Client: The target is a bacterial DUF1653 domain-containing protein: MSMKTGLYRHYKGKDYFVFQIAHHSETHEPLVVYRCLYGDYSWWVRPMDMFTESVELAGESIARFRFVRELDEQEIRQYAAPAVGDGALE
The starting antibody Fv is: VH: EVQLVQSGAEVKKPGESLKISCKGSGYTFTSYAIGWVRQMPGKGLEWMGIINPGSGGTRYSPSFQGQVTISADKSITTAYLQWSSLKASDTAMYYCARPPGGFGTGIFGLWGQGTLVTVSS VL: DIVMTQTPLSSPVTLGQPASISCRSSQSLETIEPDGHLSWLQQRPGQPPRLLIYEDVLRFSGVPDRFSGSGAGTDFTLKISRVEAEDVGVYYCMQDKEFPLTFGGGTKVEIK

The two are predicted to dock like this:
């Protein structure tokens, strides 16, 4: 029931860094902690089953967020770095 | 089976109070928001407000703020829409609706059958 | 408030022919989070509304594939590739980008 961390691609084509799976302290629901790799590089949380669900687009069942690849330690540090202004990470 | 079942039609006079209900079944009630939508006779749809049944938190359309009360009783998996003093202009069909999937932001994938409220002297 | 404007108000269609319904929002429905914020609903005569399309383009479970949504930003389209008798009704767009949630005025699809 675990999902991989790393690089994901949304069905609208944007990329996200999935950092970690957290759990809601009261409901114990697994939550995906992820970051936009564009714009303001903001961090987001959503339920794992919503993140990993399939959607129907153009007659095909596809992932809402498609796993692209795992990241190495250097890439993880890069994608987790604080935002330093519009469009950049440290 | 997952469904929203609303209370029956109401015929009321101006100034009377009313509380109509929307009972959710077949799913975890506190995991999904419930929204209320008004449809005046022959008219389109109007969003009235929404409740998170887990927290009890509500948000109202400005047009309905102070005009109605939205509430829920999670022990019987029921949401409510309530008026303290009905007006003739409250005559309408009222729907409750729930977003699809786990948690949505206002997507209405499951709808109740509607409750017709008629207010006339 | 985000105003949703639908065109046409009425769309008489011959059975088996396509129908196309437009929805325009008074401001962009795009956000940093990529999920779409435009839904399409169908209301058959005497029935409650039914979700067809959500997040601009995603078809809801159980909806026939003759229904498709497209568009982004401020301009959105619902298409019915081949209208069937059961498709008669009023179609609404709705935005959930910001409160209050708002609906378009509706488009009546009828068989001529």
């Amino acid at each position: 029931m675990s999902m991989k961390t790393g690089l994901y691609r949304h069905y609208k084509g944007k990329d996200y860094f999935v950092f970690q799976i957290a759990h809601h302290s009261e409901t114990h629901e697994p939550l995906v902690v992820y970051r936009c790799l564009y714009g303001d590089y903001s961090w987001w949380v959503r339920p794992m089953d919503m993140f990993t669900e399939s959607v129907e687009l153009a007659g095909e069942s596809i992932a809402r967020f498609r796993f692209v690849r795992e990241l190495d330690e250097q890439e993880i540090r890069q994608y987790a770095a604080p935002a330093v202004g519009d469009g950049a990470l440290e | 089976e997952v469904q929203l079942v609303q209370s029956g039609a109401e015929v009321k006079k101006p100034g009377e109070s009313l509380k109509i209900s929307c009972k959710g079944s077949g799913y975890t009630f506190t995991s999904y928001a419930i929204g209320w939508v008004r449809q005046m006779p022959g008219k389109g749809l109007e969003w009235m407000g929404i409740i998170n049944p887990g927290s009890g938190g509500t948000r109202y359309s400005p047009s309905f703020q102070g005009q109605v009360t939205i509430s829920a009783d999670k022990s019987i998996t029921t949401a409510y829409l309530q008026w303290s003093s009905l007006k003739a202009s409250d005559t309408a069909m009222y729907y409750c609706a729930r977003p699809p999937g786990g948690f949505g932001t206002g997507i209405f994938g499951l709808w109740g059958q509607g409750t017709l409220v008629t207010v006339s002297s | 408030d985000i105003v949703m404007t639908q065109t046409p108000l009425s769309s008489p269609v011959t059975l088996g022919q396509p129908a196309s319904i437009s929805c325009r929002s008074s401001q962009s429905l795009e956000t940093i989070e990529p999920d779409g914020h435009l839904s399409w609903l169908q209301q058959r005569p005497g029935q409650p509304p039914r979700l067809l399309i959500y997040e601009d383009v995603l078809r809801f479970s159980g909806v026939p594939d003759r229904f498709s949504g497209s568009g982004a930003g401020t301009d959105f389209t619902l298409k019915i590739s081949r209208v069937e008798a059961e498709d008669v009704g009023v179609y609404y767009c709705m935005q959930d980008k910001e409160f209050p949630l708002t609906f378009g005025g509706g488009t009546k699809v009828e068989i001529k």
Where do they meet?

Consultant: Binder residues carry H: or L:, target residues have no prefix, and numbering is sequential along each chain. In CDR-L1, L:Glu33 and L:Asp35 pair with Arg46, and L:Asp35 also reaches Arg64. In CDR-L2, L:Glu55 pairs with Arg64, while L:Leu58 rests against Tyr11, Val55 and Leu57. All structures and outcomes here are predictions, with no binding measurements behind them.

Client: Each trial modifies the best design so far, the template. Evaluate tyrosine in place of L:Asp56 with leucine in place of L:Val57: better, worse or equivalent?

Consultant: A far worse predicted binder. L:Asp56 forms a salt bridge with Lys12, and L:Val57 touches Leu57. Losing the charge pair may matter, but the variant has no reliable pose to inspect.

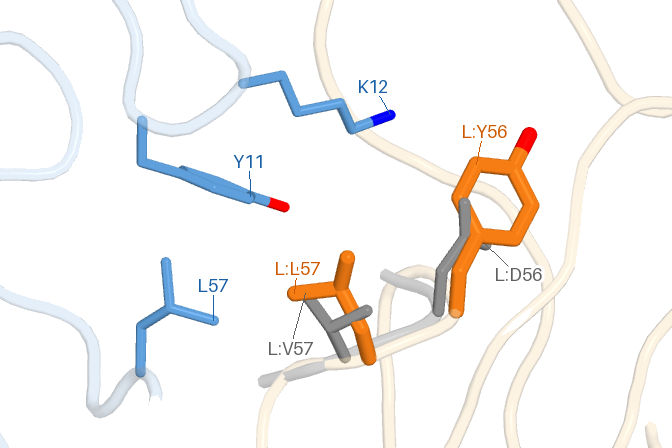
Tyrosine in place of L:Asp56 and leucine in place of L:Val57, old side chains gray and new orange, with target Tyr11, Lys12 and Leu57 blue. Only one of the repeated predictions is pictured each time, with dashes for its possible hydrogen bonds; the text counts only contacts that most of the models share.

Client: Could you say whether isoleucine in place of L:Leu58 with tyrosine in place of L:Arg59 is favorable?

Consultant: Predicted to be about neutral, so the template stays. The Leu57 contact and Glu56 salt bridge go, but L:Tyr59 keeps the backbone hydrogen bond to Glu56, and L:Gly36 gains one to Tyr11, perhaps compensating.

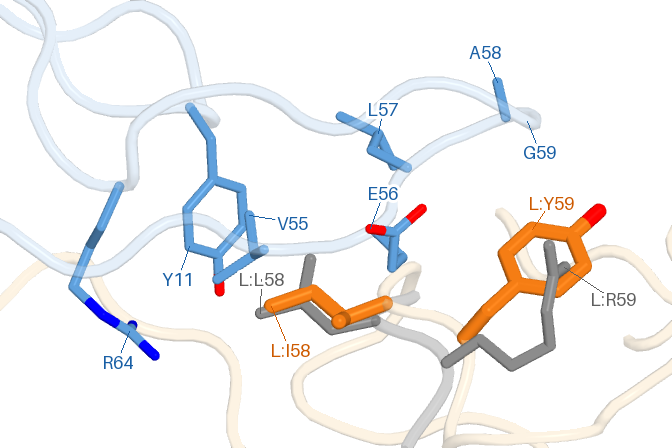
Isoleucine in place of L:Leu58 and tyrosine in place of L:Arg59, beside Tyr11, Val55 and Glu56.

Client: Assess whether aspartate in place of L:Glu33 with asparagine in place of L:Asp56 damages binding.

Consultant: It does; predicted binding suffers greatly, and the pose is uncertain. L:Glu33 reaches Tyr34, Trp44 and Arg46, where the shorter aspartate may fall short. Neutral asparagine cannot preserve the Lys12 salt bridge.

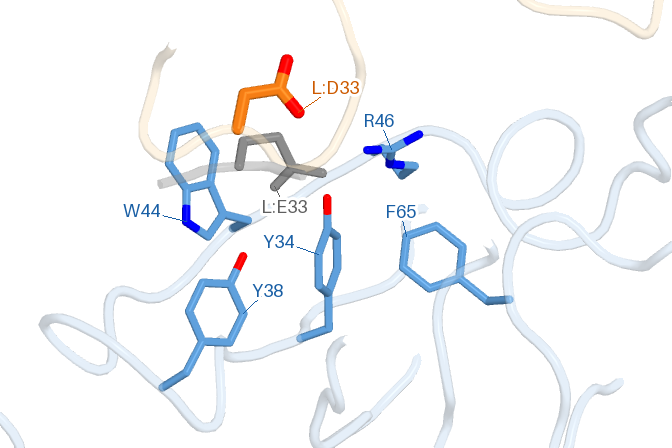
Aspartate in place of L:Glu33, near Tyr34, Trp44 and Arg46.

Client: Would glycine in place of L:Glu33 with leucine in place of L:Glu55 hurt the binder's grip?

Consultant: Yes, it is expected to weaken it. No dependable pose emerges, but removing acids that pair with Arg46 and Arg64 is a plausible cause.

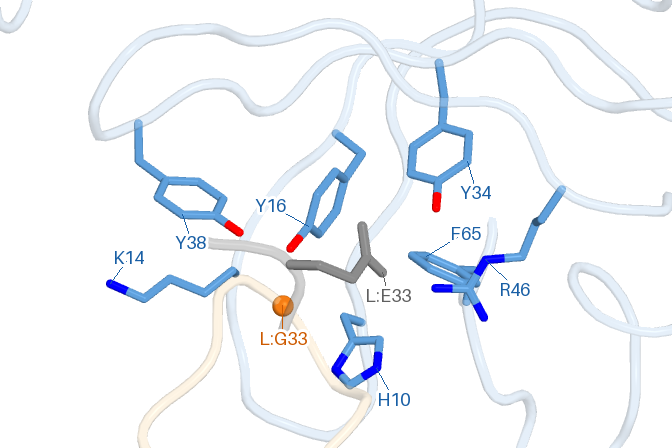
Glycine in place of L:Glu33, laid onto the template's pose near Tyr34 and Arg46.

Client: Evaluate glutamate in place of L:Asp35 with methionine in place of L:Tyr54.

Consultant: A worse predicted binder, with uncertain placement. L:Asp35 engages His10 and both arginines, so a longer acid may fit poorly. Framework residue L:Tyr54 only grazes Val55 and Arg64, though it might support the loops.

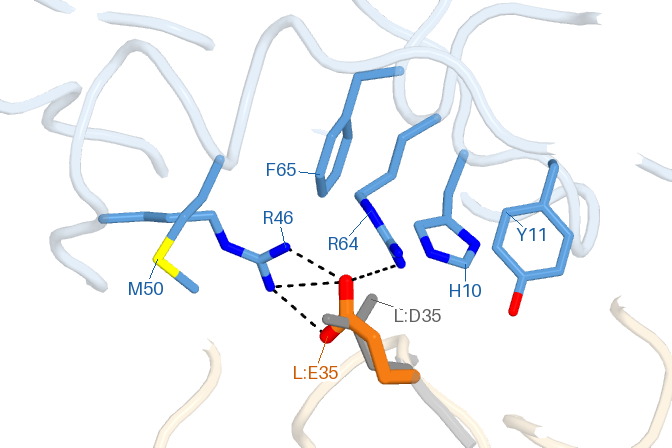
Glutamate in place of L:Asp35, near His10, Arg46 and Arg64.

Client: Is tyrosine in place of H:Gly101 with lysine in place of H:Gly102 favorable?

Consultant: Yes, strongly favorable in the prediction, and this becomes the template. Neither CDR-H3 glycine makes a steady contact. H:Tyr101 lies against Met50 and Glu53 and hydrogen-bonds to Glu53 and Arg64, while H:Lys102 pairs with Glu29. Recruiting the heavy chain probably explains the pair's gain.

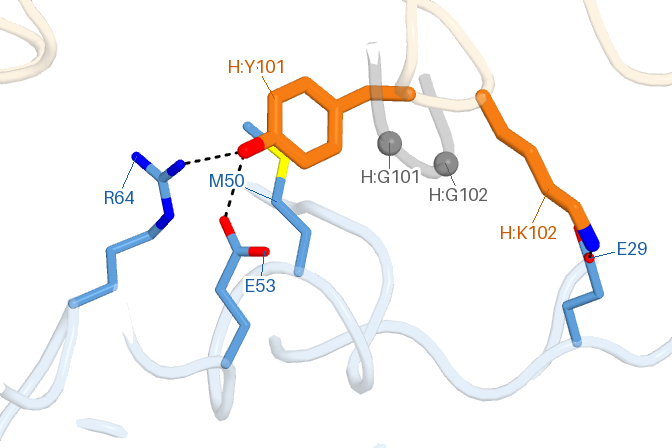
Tyrosine in place of H:Gly101 and lysine in place of H:Gly102, with Glu29, Met50, Glu53 and Arg64.

Client: Assess whether arginine in place of L:Glu33 with valine in place of L:Glu55 damages binding.

Consultant: It does; modelled binding suffers badly, leaving no trustworthy pose. Arg46 may repel the incoming arginine, and valine lacks the carboxylate that holds Tyr11 and Arg64.

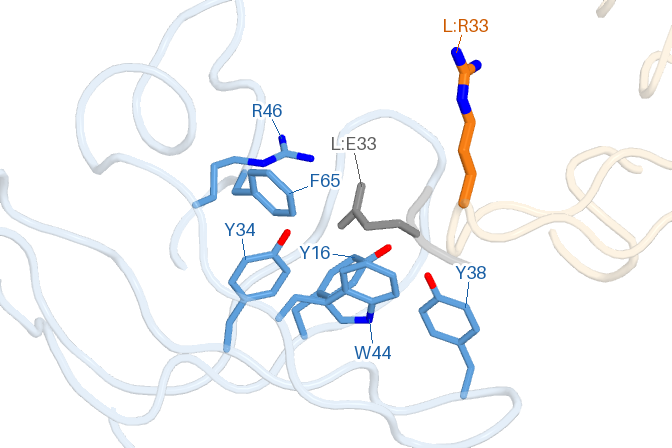
Arginine in place of L:Glu33, near Tyr34, Trp44 and Arg46.

Client: Would tyrosines in place of L:Ile32 and L:Asp35 hurt the grip?

Consultant: Yes, predicted binding weakens sharply. L:Tyr32 adds packing against Tyr38 and Gly39, but L:Tyr35 merely brushes the target. Losing the aspartate's bonds to His10, Arg46 and Arg64 likely outweighs that packing.

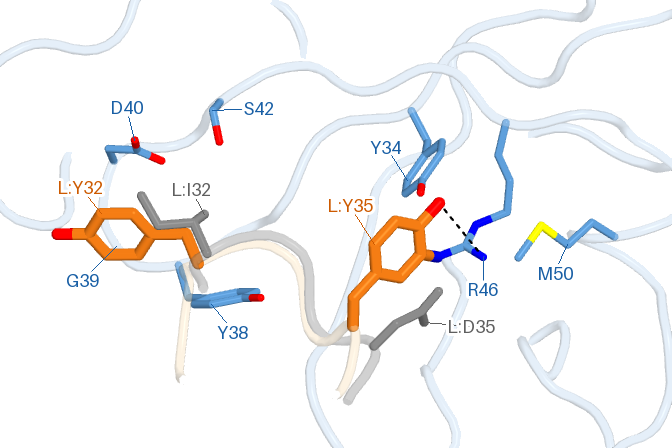
Tyrosines in place of L:Ile32 and L:Asp35, with Tyr38, Gly39, Asp40 and Arg46.

Client: Evaluate tyrosine in place of H:Lys102 with histidine in place of L:Leu58.

Consultant: A far worse predicted binder, which cannot be placed confidently. Tyrosine cannot form the lysine's salt bridge with Glu29, and polar histidine may suit the greasy Tyr11, Val55 and Leu57 patch less than leucine.

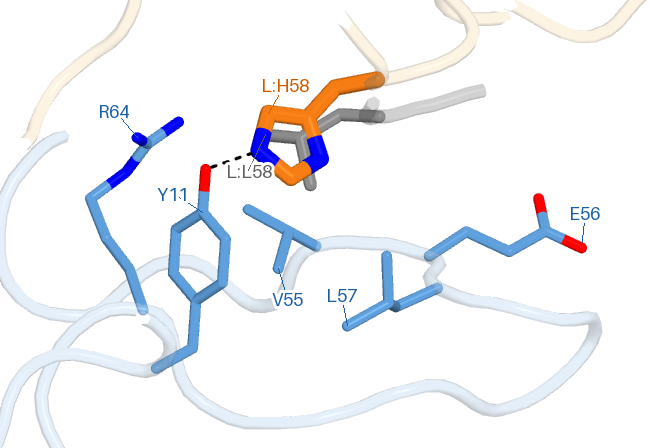
Histidine in place of L:Leu58, near Tyr11, Val55 and Leu57.

Client: Could you say whether lysine in place of H:Pro100 with tyrosine in place of L:Ile32 is favorable?

Consultant: Yes, favorable as modelled, and both join the template. H:Lys100 pairs with Glu53, where proline has no lasting contact. L:Tyr32 extends its packing beyond Asp40 to Cys36, Tyr38 and Gly39, and its backbone hydrogen bond switches from Tyr38 to Tyr16. This suggests that L:Tyr35 is the problem in the double-tyrosine trial.

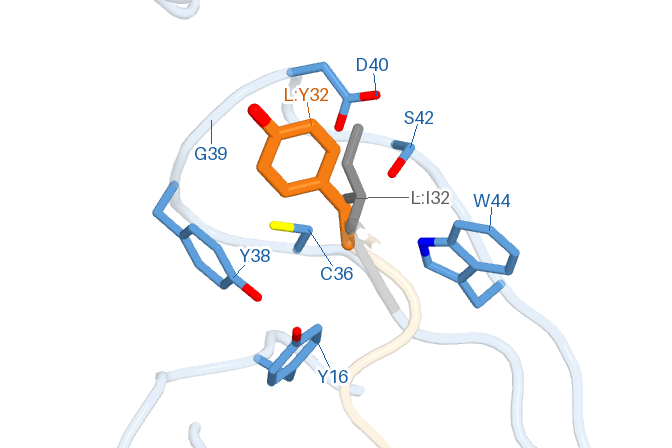
Tyrosine in place of L:Ile32, with Tyr16, Cys36, Tyr38 and Asp40.

Client: Assess whether leucine in place of H:Tyr101 with glycine in place of L:Asp35 damages binding.

Consultant: It does; computed binding suffers severely. Leucine still touches Met50 but cannot hydrogen-bond to Glu53 or Arg64. Glycine trades His10 and both arginines for a backbone bond to Lys12, and L:Glu33 also loses its Arg46 salt bridge.

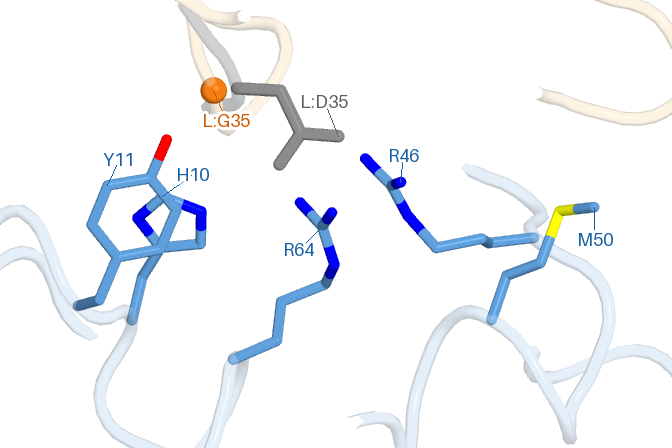
Glycine in place of L:Asp35, near His10, Arg46 and Arg64.

Client: Would leucine in place of L:Tyr32 with valine in place of L:Leu58 hurt the grip?

Consultant: Yes, weaker binding is predicted. Packing shrinks to Asp40 for L:Leu32 and to Val55 for L:Val58, so the smaller side chains probably cover too little surface.

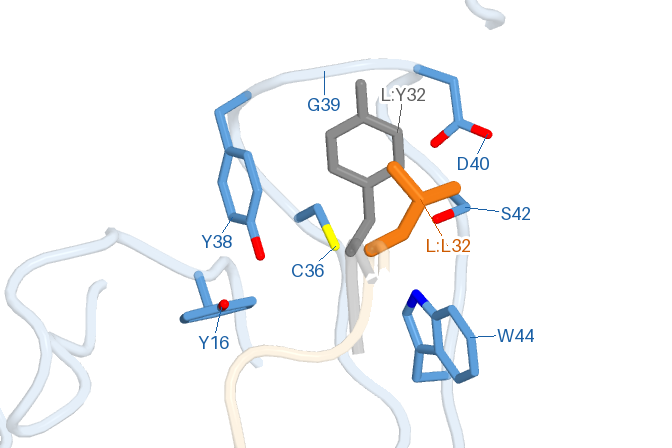
Leucine in place of L:Tyr32, near Cys36, Tyr38 and Asp40.

Client: Evaluate valine in place of H:Phe103 with serine in place of L:Arg59.

Consultant: A better predicted binder, and the new template. Valine retains the Pro47 contact, and serine keeps the backbone bond to Glu56 without the salt bridge. Those contacts don't explain the gain. It may be indirect, since L:Tyr32 now reaches Trp44 and L:Glu33 adds backbone bonds with Tyr34 and Arg46, although L:Leu58 leaves Leu57.

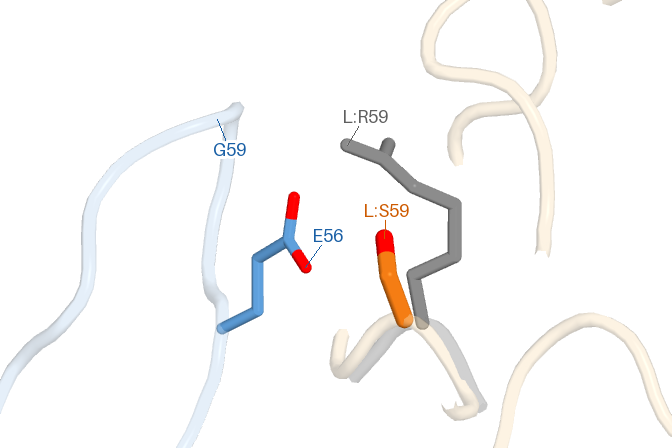
Serine in place of L:Arg59, beside Glu56 and Gly59.

Client: Is serine in place of L:Asp35 with isoleucine in place of L:Leu58 favorable?

Consultant: No, it is predicted to be unfavorable. Isoleucine keeps Tyr11 and Val55, whereas serine offers only a hydrogen bond to Arg46. The lost arginine salt bridges seem the likelier cause, and H:Lys100 also parts from Glu53.

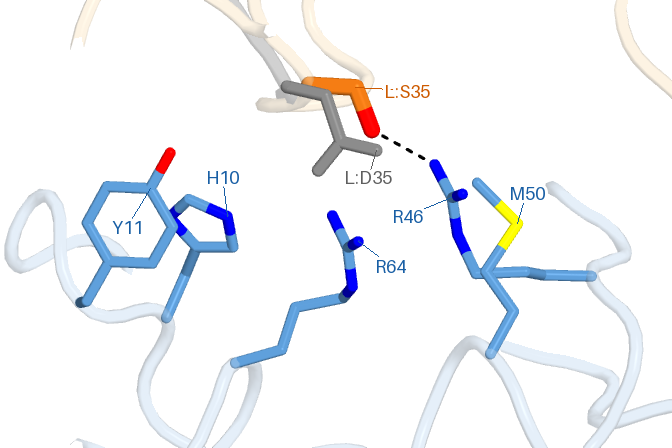
Serine in place of L:Asp35, near His10, Arg46 and Arg64.

Client: Assess whether histidine in place of L:Pro34 with serine in place of L:Asp35 damages binding.

Consultant: It does; predicted binding suffers. Histidine keeps His10 and Tyr16 and exchanges Phe65 for Lys12 and Lys14. That apparently cannot offset losing the salt bridges of both L:Asp35 and nearby L:Glu33.

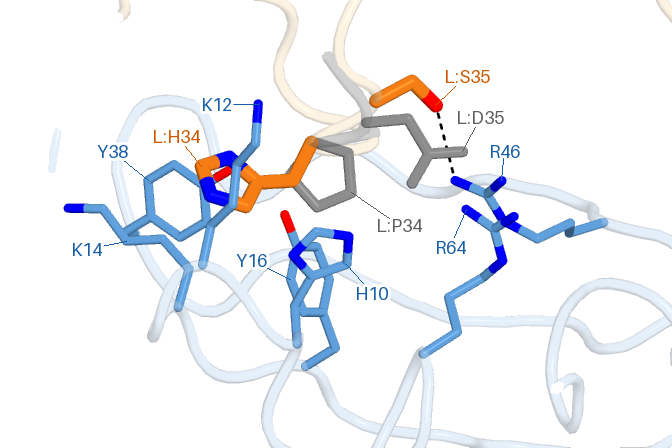
Histidine in place of L:Pro34 and serine in place of L:Asp35, with His10, Tyr16 and Arg46.

Client: Would arginine in place of L:Glu55 with isoleucine in place of L:Leu58 hurt the grip?

Consultant: Yes, it is expected to weaken it greatly. A positive charge now sits near Arg46 and Arg64, replacing the acid paired with Arg64. Isoleucine preserves leucine's contacts, so repulsion is the likelier explanation.

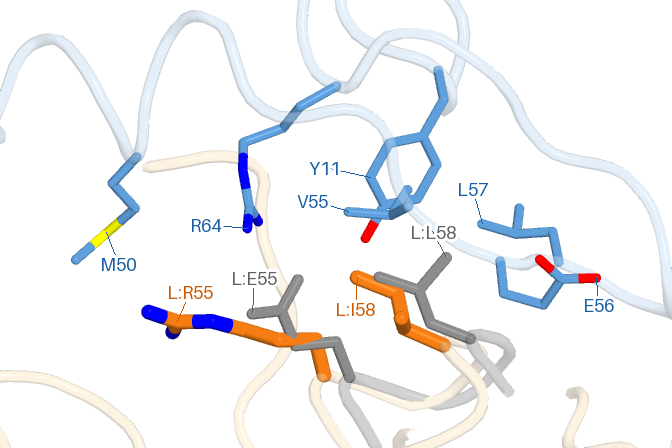
Arginine in place of L:Glu55 and isoleucine in place of L:Leu58, with Tyr11, Val55 and Arg64.

Client: Which design is best overall?

Consultant: The one carrying the substitutions H:Lys100, H:Tyr101, H:Lys102, H:Val103, L:Tyr32 and L:Ser59. It has a confidently modelled interface and is predicted to bind far better than the start: VH: EVQLVQSGAEVKKPGESLKISCKGSGYTFTSYAIGWVRQMPGKGLEWMGIINPGSGGTRYSPSFQGQVTISADKSITTAYLQWSSLKASDTAMYYCARPKYKVGTGIFGLWGQGTLVTVSS VL: DIVMTQTPLSSPVTLGQPASISCRSSQSLETYEPDGHLSWLQQRPGQPPRLLIYEDVLSFSGVPDRFSGSGAGTDFTLKISRVEAEDVGVYYCMQDKEFPLTFGGGTKVEIK

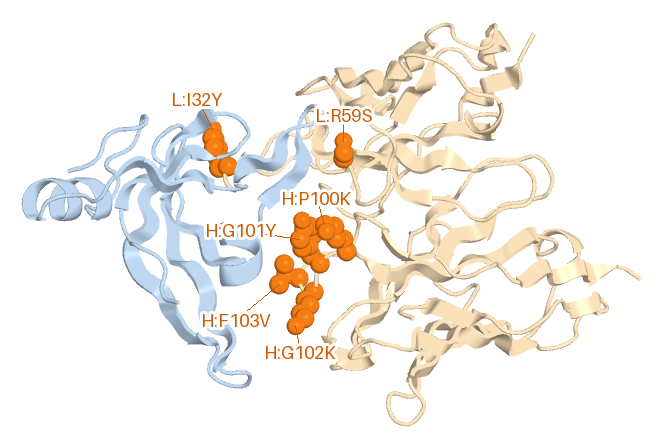
The final complex, target pale blue and binder pale orange, with side chains that differ from the start as orange spheres.

Client: What does this target want from a binder?

Consultant: The predictions favor an acidic core, with L:Glu33, L:Asp35 and L:Glu55 facing the Arg46 and Arg64 pair, and L:Asp56 facing Lys12. Around it, they favor an aromatic L:Tyr32 against the Tyr38 loop, L:Pro34 against His10 and Tyr16, and a leucine-sized hydrophobe at L:Leu58. At L:Ser59, the backbone bond appears to matter more than charge.

In CDR-H3, they favor H:Tyr101 for both packing and hydrogen bonds, a positive H:Lys100 beside Glu53, and a compact H:Val103 on Pro47. H:Lys102 has no steady contact in the final model.

They disfavor neutralizing, reversing or resizing the core acids, and shrinking L:Tyr32 and L:Leu58. Because the substitutions come in pairs, each single-position preference remains an inference.